Reshaping a minibinder for ureidoglycolate hydrolase

The target is ureidoglycolate hydrolase from Bacillota, possibly a single domain of it: MEPTALKKRIIQNINSDNFGKYGTVIEFTPGYREDFEIRVRQNDGGWRLAVFRVPNRTAQLMENHPNTKESFEPLQGTVLLIVAENSYPGQFEAFLLDKPVCLHEGVWHQVLALSVEAQVKIVENLEVRTEFHYFERDIEPIII

The starting design is an 80-residue minibinder: MSLKEKVEKIKKEIKEYLKKNNIKDYKIKEKKVVDDVLLILILPEETDEVEEFVKELEEKYKIPAYYRKDENPEYIYIVP

Predicted complex (target, then binder):
Amino acid sequence: MEPTALKKRIIQNINSDNFGKYGTVIEFTPGYREDFEIRVRQNDGGWRLAVFRVPNRTAQLMENHPNTKESFEPLQGTVLLIVAENSYPGQFEAFLLDKPVCLHEGVWHQVLALSVEAQVKIVENLEVRTEFHYFERDIEPIII
Amino acid sequence: MSLKEKVEKIKKEIKEYLKKNNIKDYKIKEKKVVDDVLLILILPEETDEVEEFVKELEEKYKIPAYYRKDENPEYIYIVP
């Protein structure tokens, strides 16, 4: 085990320096002067807007969606966002979902509640393909 | 009790416990999350006594806590 891999399992705060390879942080670019900034675009295909009750339990898997970006906006409670680059699902990192983000296509992800109850808002393509990665027994989720 | 009052009370109890047990090299970080707060207790090494104390707080306040074991420094995440 490399020390860097262990450090990546510490719960991090989301910022542009550490999250960019996983997705776009939905906030104004520093120094942007106008009142409207497009941070993420998708083609003109159908999309959906949903709410999700985030479970308060350990995770056995991550998902990815090769054909859609997926936004996560925290609505209520304390949510942990687990992400990994497509080529390296075992090198996952954990972030406190304290601001909205939009994941790139193909990013491995999972959300878990640290609070008793939690909710997130999700936006993604209407048509979604899903791939799964199951954690191996000696690679535990950072959370309970 | 308001969340703010609850958080401050929990922080005070932790600081008093650590002082009584001569644990001085620690950090408590507070992270605001939407309508919640995440408290992060960082200890120089894994300490069973502190973990047992935090478990008492979980029961007293009916709140969850999460323990990063086998790590130095040790991280304890408390969700008031």

Every structure and outcome here comes from a structure prediction model, and none has been tested in the laboratory.

The binder meets the target with four strands and a loop. On its first strand, K31 hydrogen-bonds to target N13 and, with V33 and second-strand L38, rests against target L96. Binder V34, D35 and D36 follow the target from P74 to T78. On the third strand, binder Y66 hydrogen-bonds to the backbone of target L114, while R68 lies against target I10. On the fourth, binder Y75, Y77 and V79 cover target I10, I11, L114 and S115.

Each variant makes one or more swaps in the template, the best design so far, and is compared with it.

1. What happens with K31N + Y66R? The modelled interaction gets weaker, and the binder can no longer be placed reliably. Asparagine is shorter than the lysine that reached target N13 and L96, and arginine puts a flexible, charged chain where a ring lay against target L114. Either swap could be responsible.

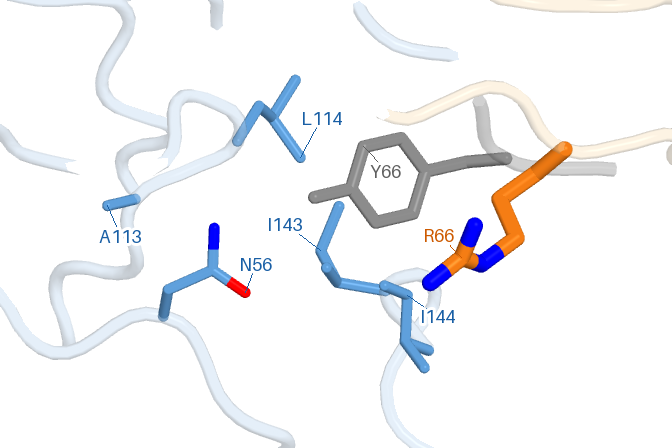
Y66R, laid onto the template's pose near target N56, L114 and I143, with the old side chain gray, the new one orange and target residues blue. Only one of the repeated predictions is pictured each time, with dashes for its possible hydrogen bonds; the text follows the consensus of the predictions, so the two can differ.

2. How does K31L + P64L fare? It is predicted to impair binding, leaving the pose uncertain. Leucine at binder position 31 might suit target L96, but it cannot hydrogen-bond to target N13 as lysine did. Binder P64, on the third strand, only grazed target L114, so its contacts offer little explanation.

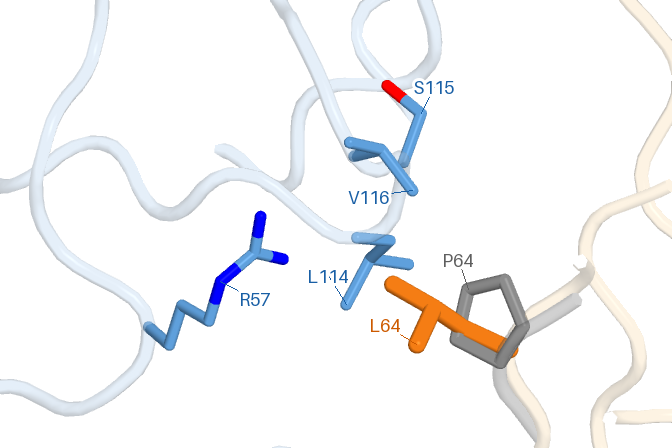
P64L beside target R57, L114 and S115.

3. What does Y75F do? Predicted binding is essentially unchanged, and the template stays. The binder's tyrosine rested on target I10, whereas phenylalanine makes no lasting contact. Neither the hydroxyl nor that contact seems to matter much.

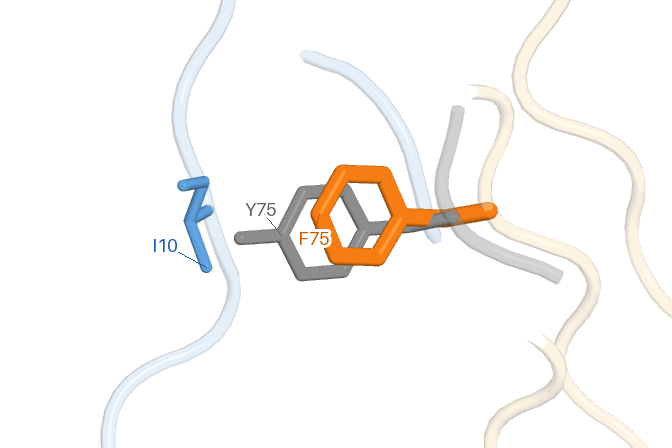
Y75F beside target I10.

4. What about D36W, on the second strand? This variant is expected to be a weaker binder and has no dependable pose. The aspartate sat against target G77 and hydrogen-bonded to both the backbone and side chain of target T78. A bulky indole probably cannot reproduce that close polar fit.

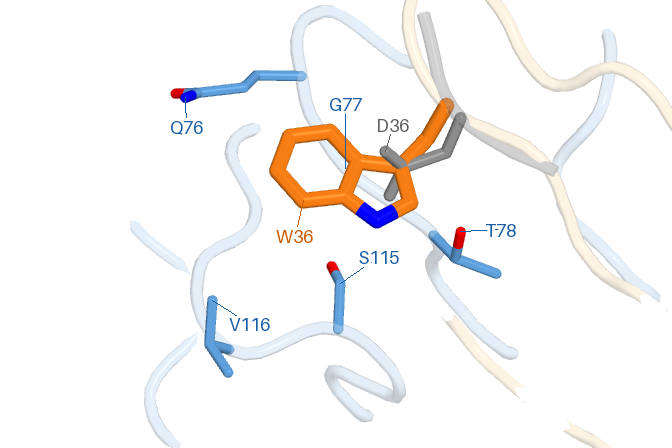
D36W near target Q76, G77 and T78.

5. Where does Y66N + R68I land? It comes out far behind in the prediction, with no clear placement on the target. Asparagine lacks the ring and reach with which binder Y66 engaged target L114. Isoleucine replaces the arginine that lay against target I10, and the cost cannot be divided between the two swaps.

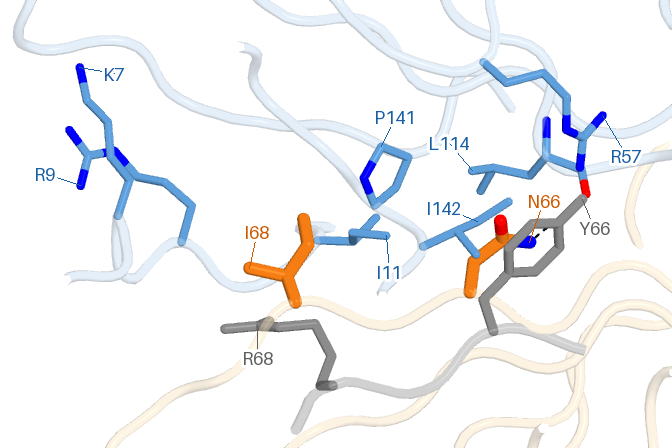
Y66N + R68I near target R9, I11, L114 and I142.

6. Does K32M + R68Q make a difference? Predicted binding stays about level, so neither swap is kept. Binder position 32, on the first strand, only brushes target D98 with either side chain. Binder Q68 trades arginine's contact with target I10 for a hydrogen bond to the backbone of target R9 and a contact with target I142, which binder Y77 now also touches. Gains and losses may simply cancel.

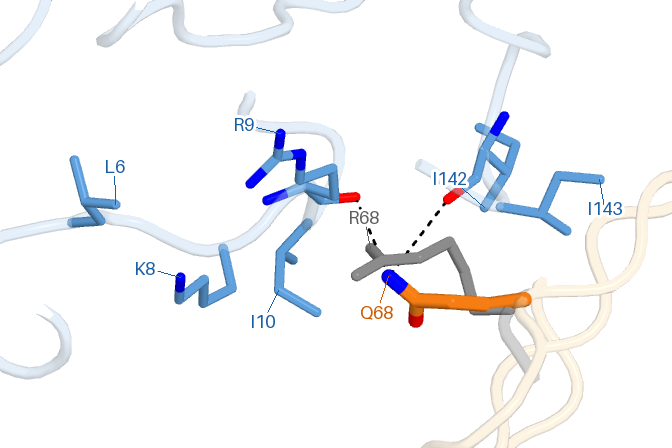
R68Q near target R9, I10 and I142.

7. What is the effect of Y66F alone? Predicted binding is reduced, and the pose becomes unreliable. Phenylalanine keeps the ring but lacks the hydroxyl, so the hydrogen bond to the backbone of target L114 is the likely loss. This fits variants 1 and 5, which also gave up the tyrosine.

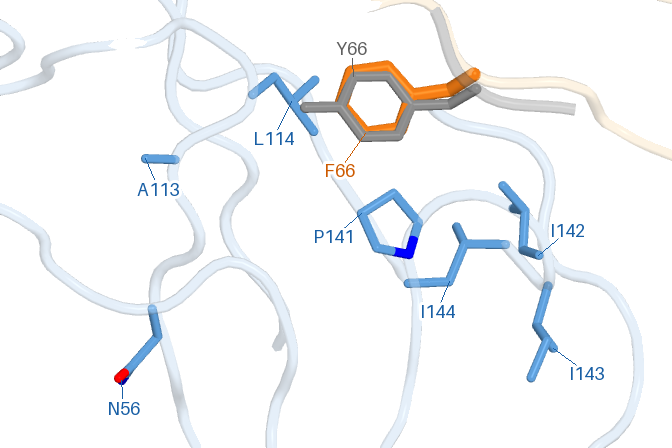
Y66F near target N56, L114 and I143.

8. How does the fourth strand respond to Y75F + Y77N + V79Y? The modelled interaction gets much weaker, and no trustworthy pose emerges. Y75F was harmless alone, so suspicion falls on the other swaps. Asparagine removes the ring that covered target I11 and hydrogen-bonded to its backbone, while tyrosine may be too large where valine met target L114 and S115.

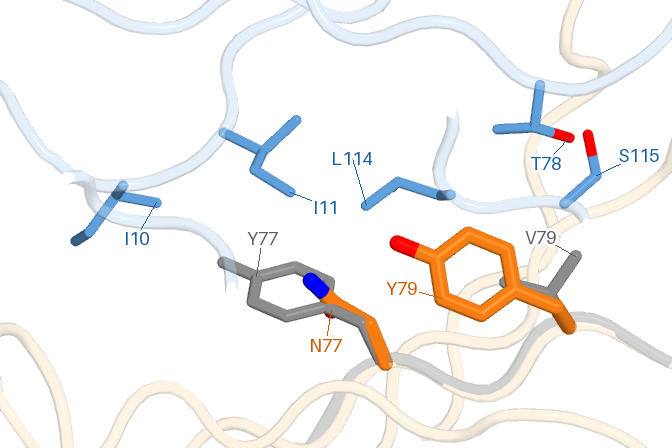
V79Y + Y77N, laid onto the template's pose near target I11, L114 and S115.

9. What follows from R68S? It is predicted to improve binding and becomes the template. Serine gives up arginine's contact with target I10 and only skims target I144, so the gains appear elsewhere. Binder V33 reaches target D98, binder Y66 hydrogen-bonds to target N56, and binder K69 rests on target I144. A small side chain may let the strand settle closer, which glutamine would do less well.

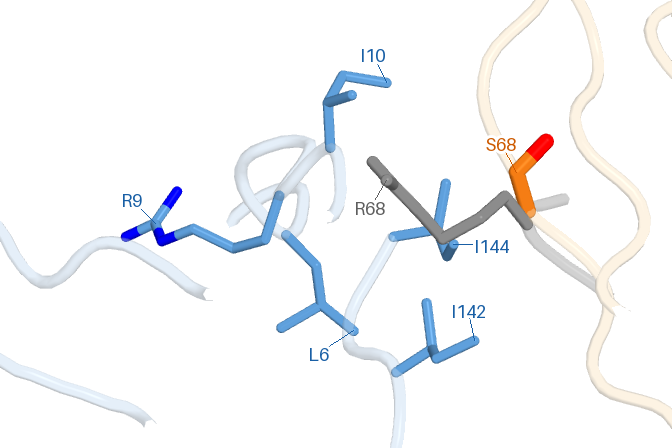
R68S near target R9, I10 and I144.

10. What do D35N + K69E + P73A bring? The variant comes out ahead in the prediction, and all three swaps carry forward. Binder N35 retains aspartate's contact with target Q76 and its hydrogen bond to the backbone of target G77. Binder E69 leaves target I144 for the fringe of target K8 and I10, where a negative charge may suit the lysine. Binder position 73 stays off the interface. Meanwhile binder S68 bonds to the backbone of target R9, and binder D70 meets target I10. No single swap can claim the gain.

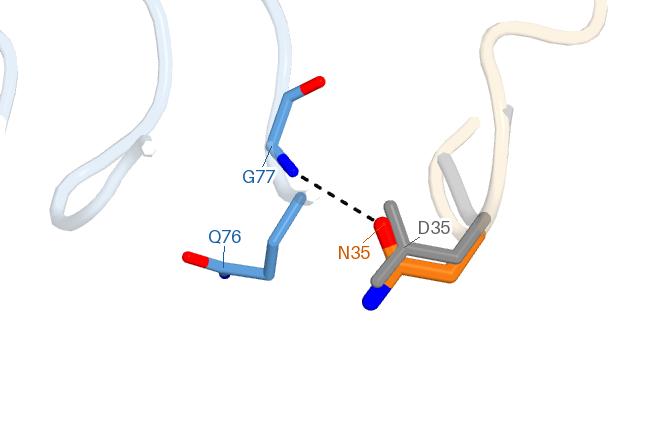
D35N beside target Q76 and G77.

11. What about P80I, at the binder's last position? The modelled interaction gets stronger, making this the template. Neither proline nor isoleucine holds a contact with the target, although binder K31 now touches target D98 and binder V33 touches target T78. Isoleucine may suit the end of the strand better, but the contacts do not establish a cause.

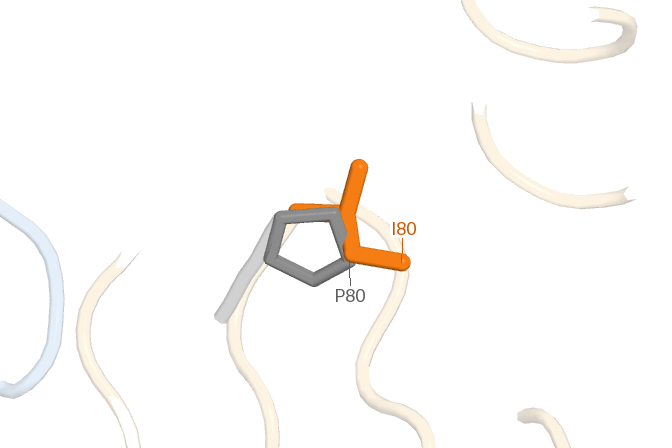
P80I, with no target residue close enough to be drawn.

12. How does L38P + E69D turn out? Predicted binding is sharply reduced, with the binder's position left in doubt. Proline removes the leucine that lay against target L96 and, lacking a backbone NH, probably disturbs the binder's second strand. Aspartate shortens a side chain that only grazed target K8 and I10. Proline is the likelier cause, though it is not tested alone.

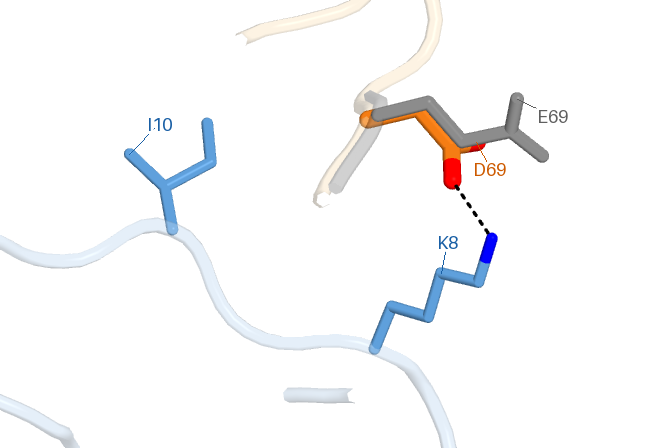
E69D near target K8 and I10.

13. What does the third strand make of P64E + Y67K? The variant is expected to be a stronger binder and takes over as template. Where proline merely brushed target L114 and S115, binder E64 forms a salt bridge with target R57. Where tyrosine skimmed target K8 and I142, binder K67 lies along target I142 and I144 and bonds backbone to backbone with I142. Binder A65 bonds likewise with target I144, which helix residues V54 and K55 now also touch, though binder S68 loses its bond to target R9. The strand appears to pair with the target's tail, but the two swaps' shares are unknown.

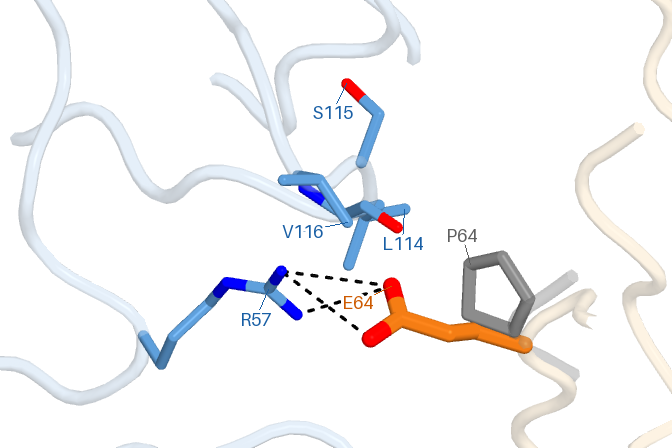
P64E near target R57, L114 and S115.

14. What comes of D36E + I40T? Predicted binding is improved, and both swaps join the template. Binder E36 keeps aspartate's contacts with target G77 and T78 and adds a hydrogen bond to target S115, plausibly through its greater reach. Binder position 40 stays clear of the target, but an indirect contribution is possible. Binder S68 regains its bond to target R9, while binder E69 loses contact with target K7 and binder K31 comes near the like-charged target K99.

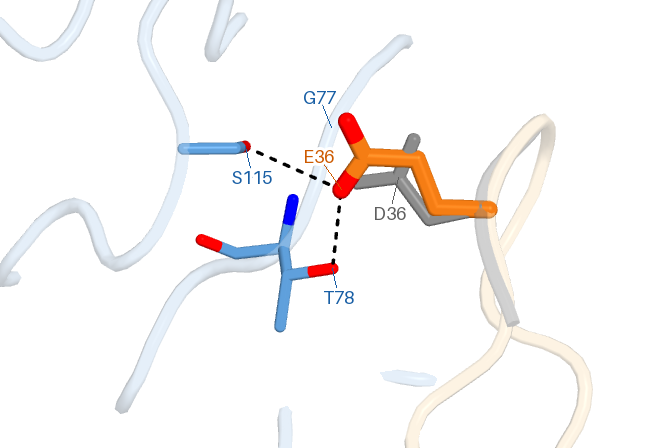
D36E beside target G77, T78 and S115.

15. How does V33I + E36T compare? The modelled interaction gets weaker, so the template stands. Binder I33 touches target L96 and D98 just as valine did. Binder T36 still meets target G77 and bonds to the side chain of target T78, but loses the bonds to that residue's backbone and to target S115. Those losses probably explain the result, despite a new contact between binder V79 and target S115.

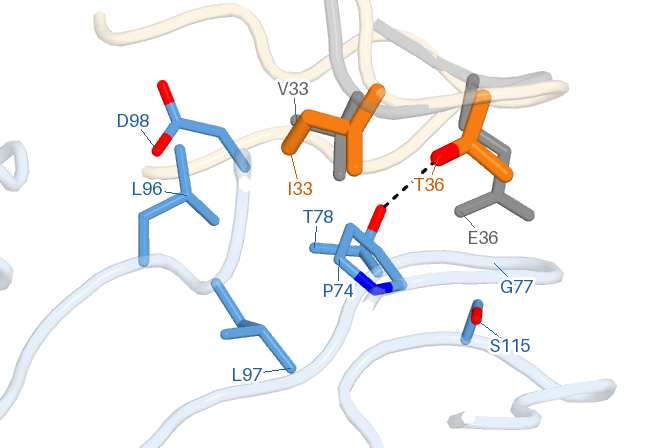
V33I + E36T near target T78, L96, D98 and S115.

16. What is the verdict on V33E + I76V? It is predicted to impair binding severely, and no convincing pose remains. Binder V33 lay against target L96 and D98, so glutamate would put a charge beside both a hydrophobic side chain and another acid. Valine at binder position 76 trims the fourth-strand isoleucine that rested on target I144. Both swaps may contribute.

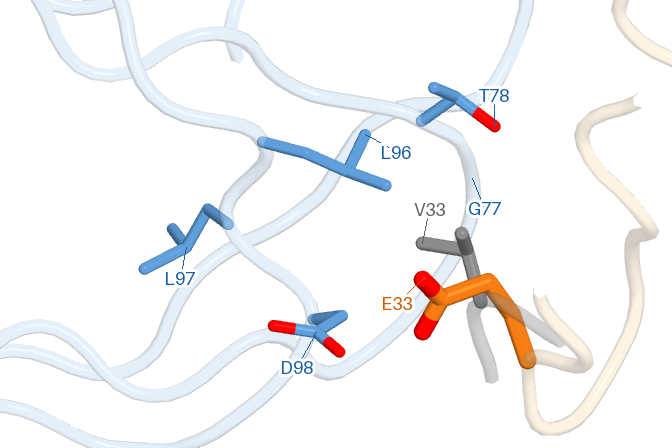
V33E, laid onto the template's pose near target T78, L96 and D98.

17. What happens with E51D + S68E? The variant is expected to be a far weaker binder. Binder position 51, in the second helix, only brushes target I144 either way. Binder E68 loses serine's hydrogen bond to the backbone of target R9 and hardly reaches that residue. Binder E69 also loses a salt bridge with target K8, and binder A65 no longer nestles against target I144. The larger, charged side chain at 68 probably unsettles the strand, although E51D cannot be cleared.

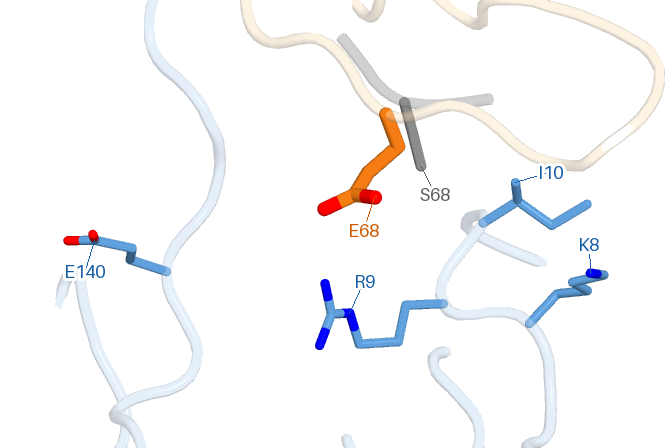
S68E near target K8, R9 and I10.

The best design is variant 14, which carries D35N + D36E + I40T + P64E + Y67K + R68S + K69E + P73A + P80I. It comes out far ahead of the starting design in the prediction, and its interface is modelled with confidence.

Its sequence is: MSLKEKVEKIKKEIKEYLKKNNIKDYKIKEKKVVNEVLLTLILPEETDEVEEFVKELEEKYKIEAYKSEDENAEYIYIVI

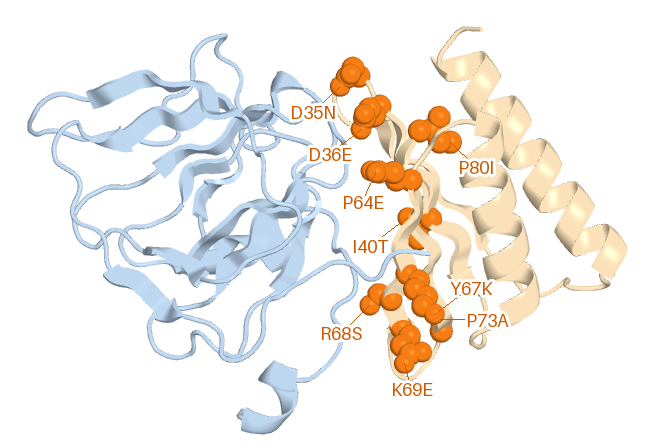
The final complex, with the target pale blue, the binder pale orange and side chains that differ from the start as orange spheres.

For this target, the predictions favor a binder whose third strand runs along the target's hydrophobic tail, P141 to I144. Binder A65 and K67 supply the backbone hydrogen bonds, while V54, K55 and I76 surround target I144. Tyrosine is favored at binder position 66, where it finally bonds to target R57 and the backbone of L114. A small serine suits binder position 68, beside the backbone of target R9, and glutamates at binder positions 64 and 69 complement target R57 and K8.

Elsewhere, the predictions favor a carboxylate at binder position 36, ideally a glutamate reaching target T78 and S115. They also favor keeping binder K31 beside target D98, hydrophobic V33 and L38 against target L96, Y77 against target I11, and compact V79 against target L114, although this evidence comes from combined swaps.

The clearest things to avoid are losing the hydroxyl at binder position 66 and placing tryptophan at 36. Threonine at 36, proline at 38 and glutamate at 33 or 68 also look unfavorable, with the caution that each was tried only alongside another swap.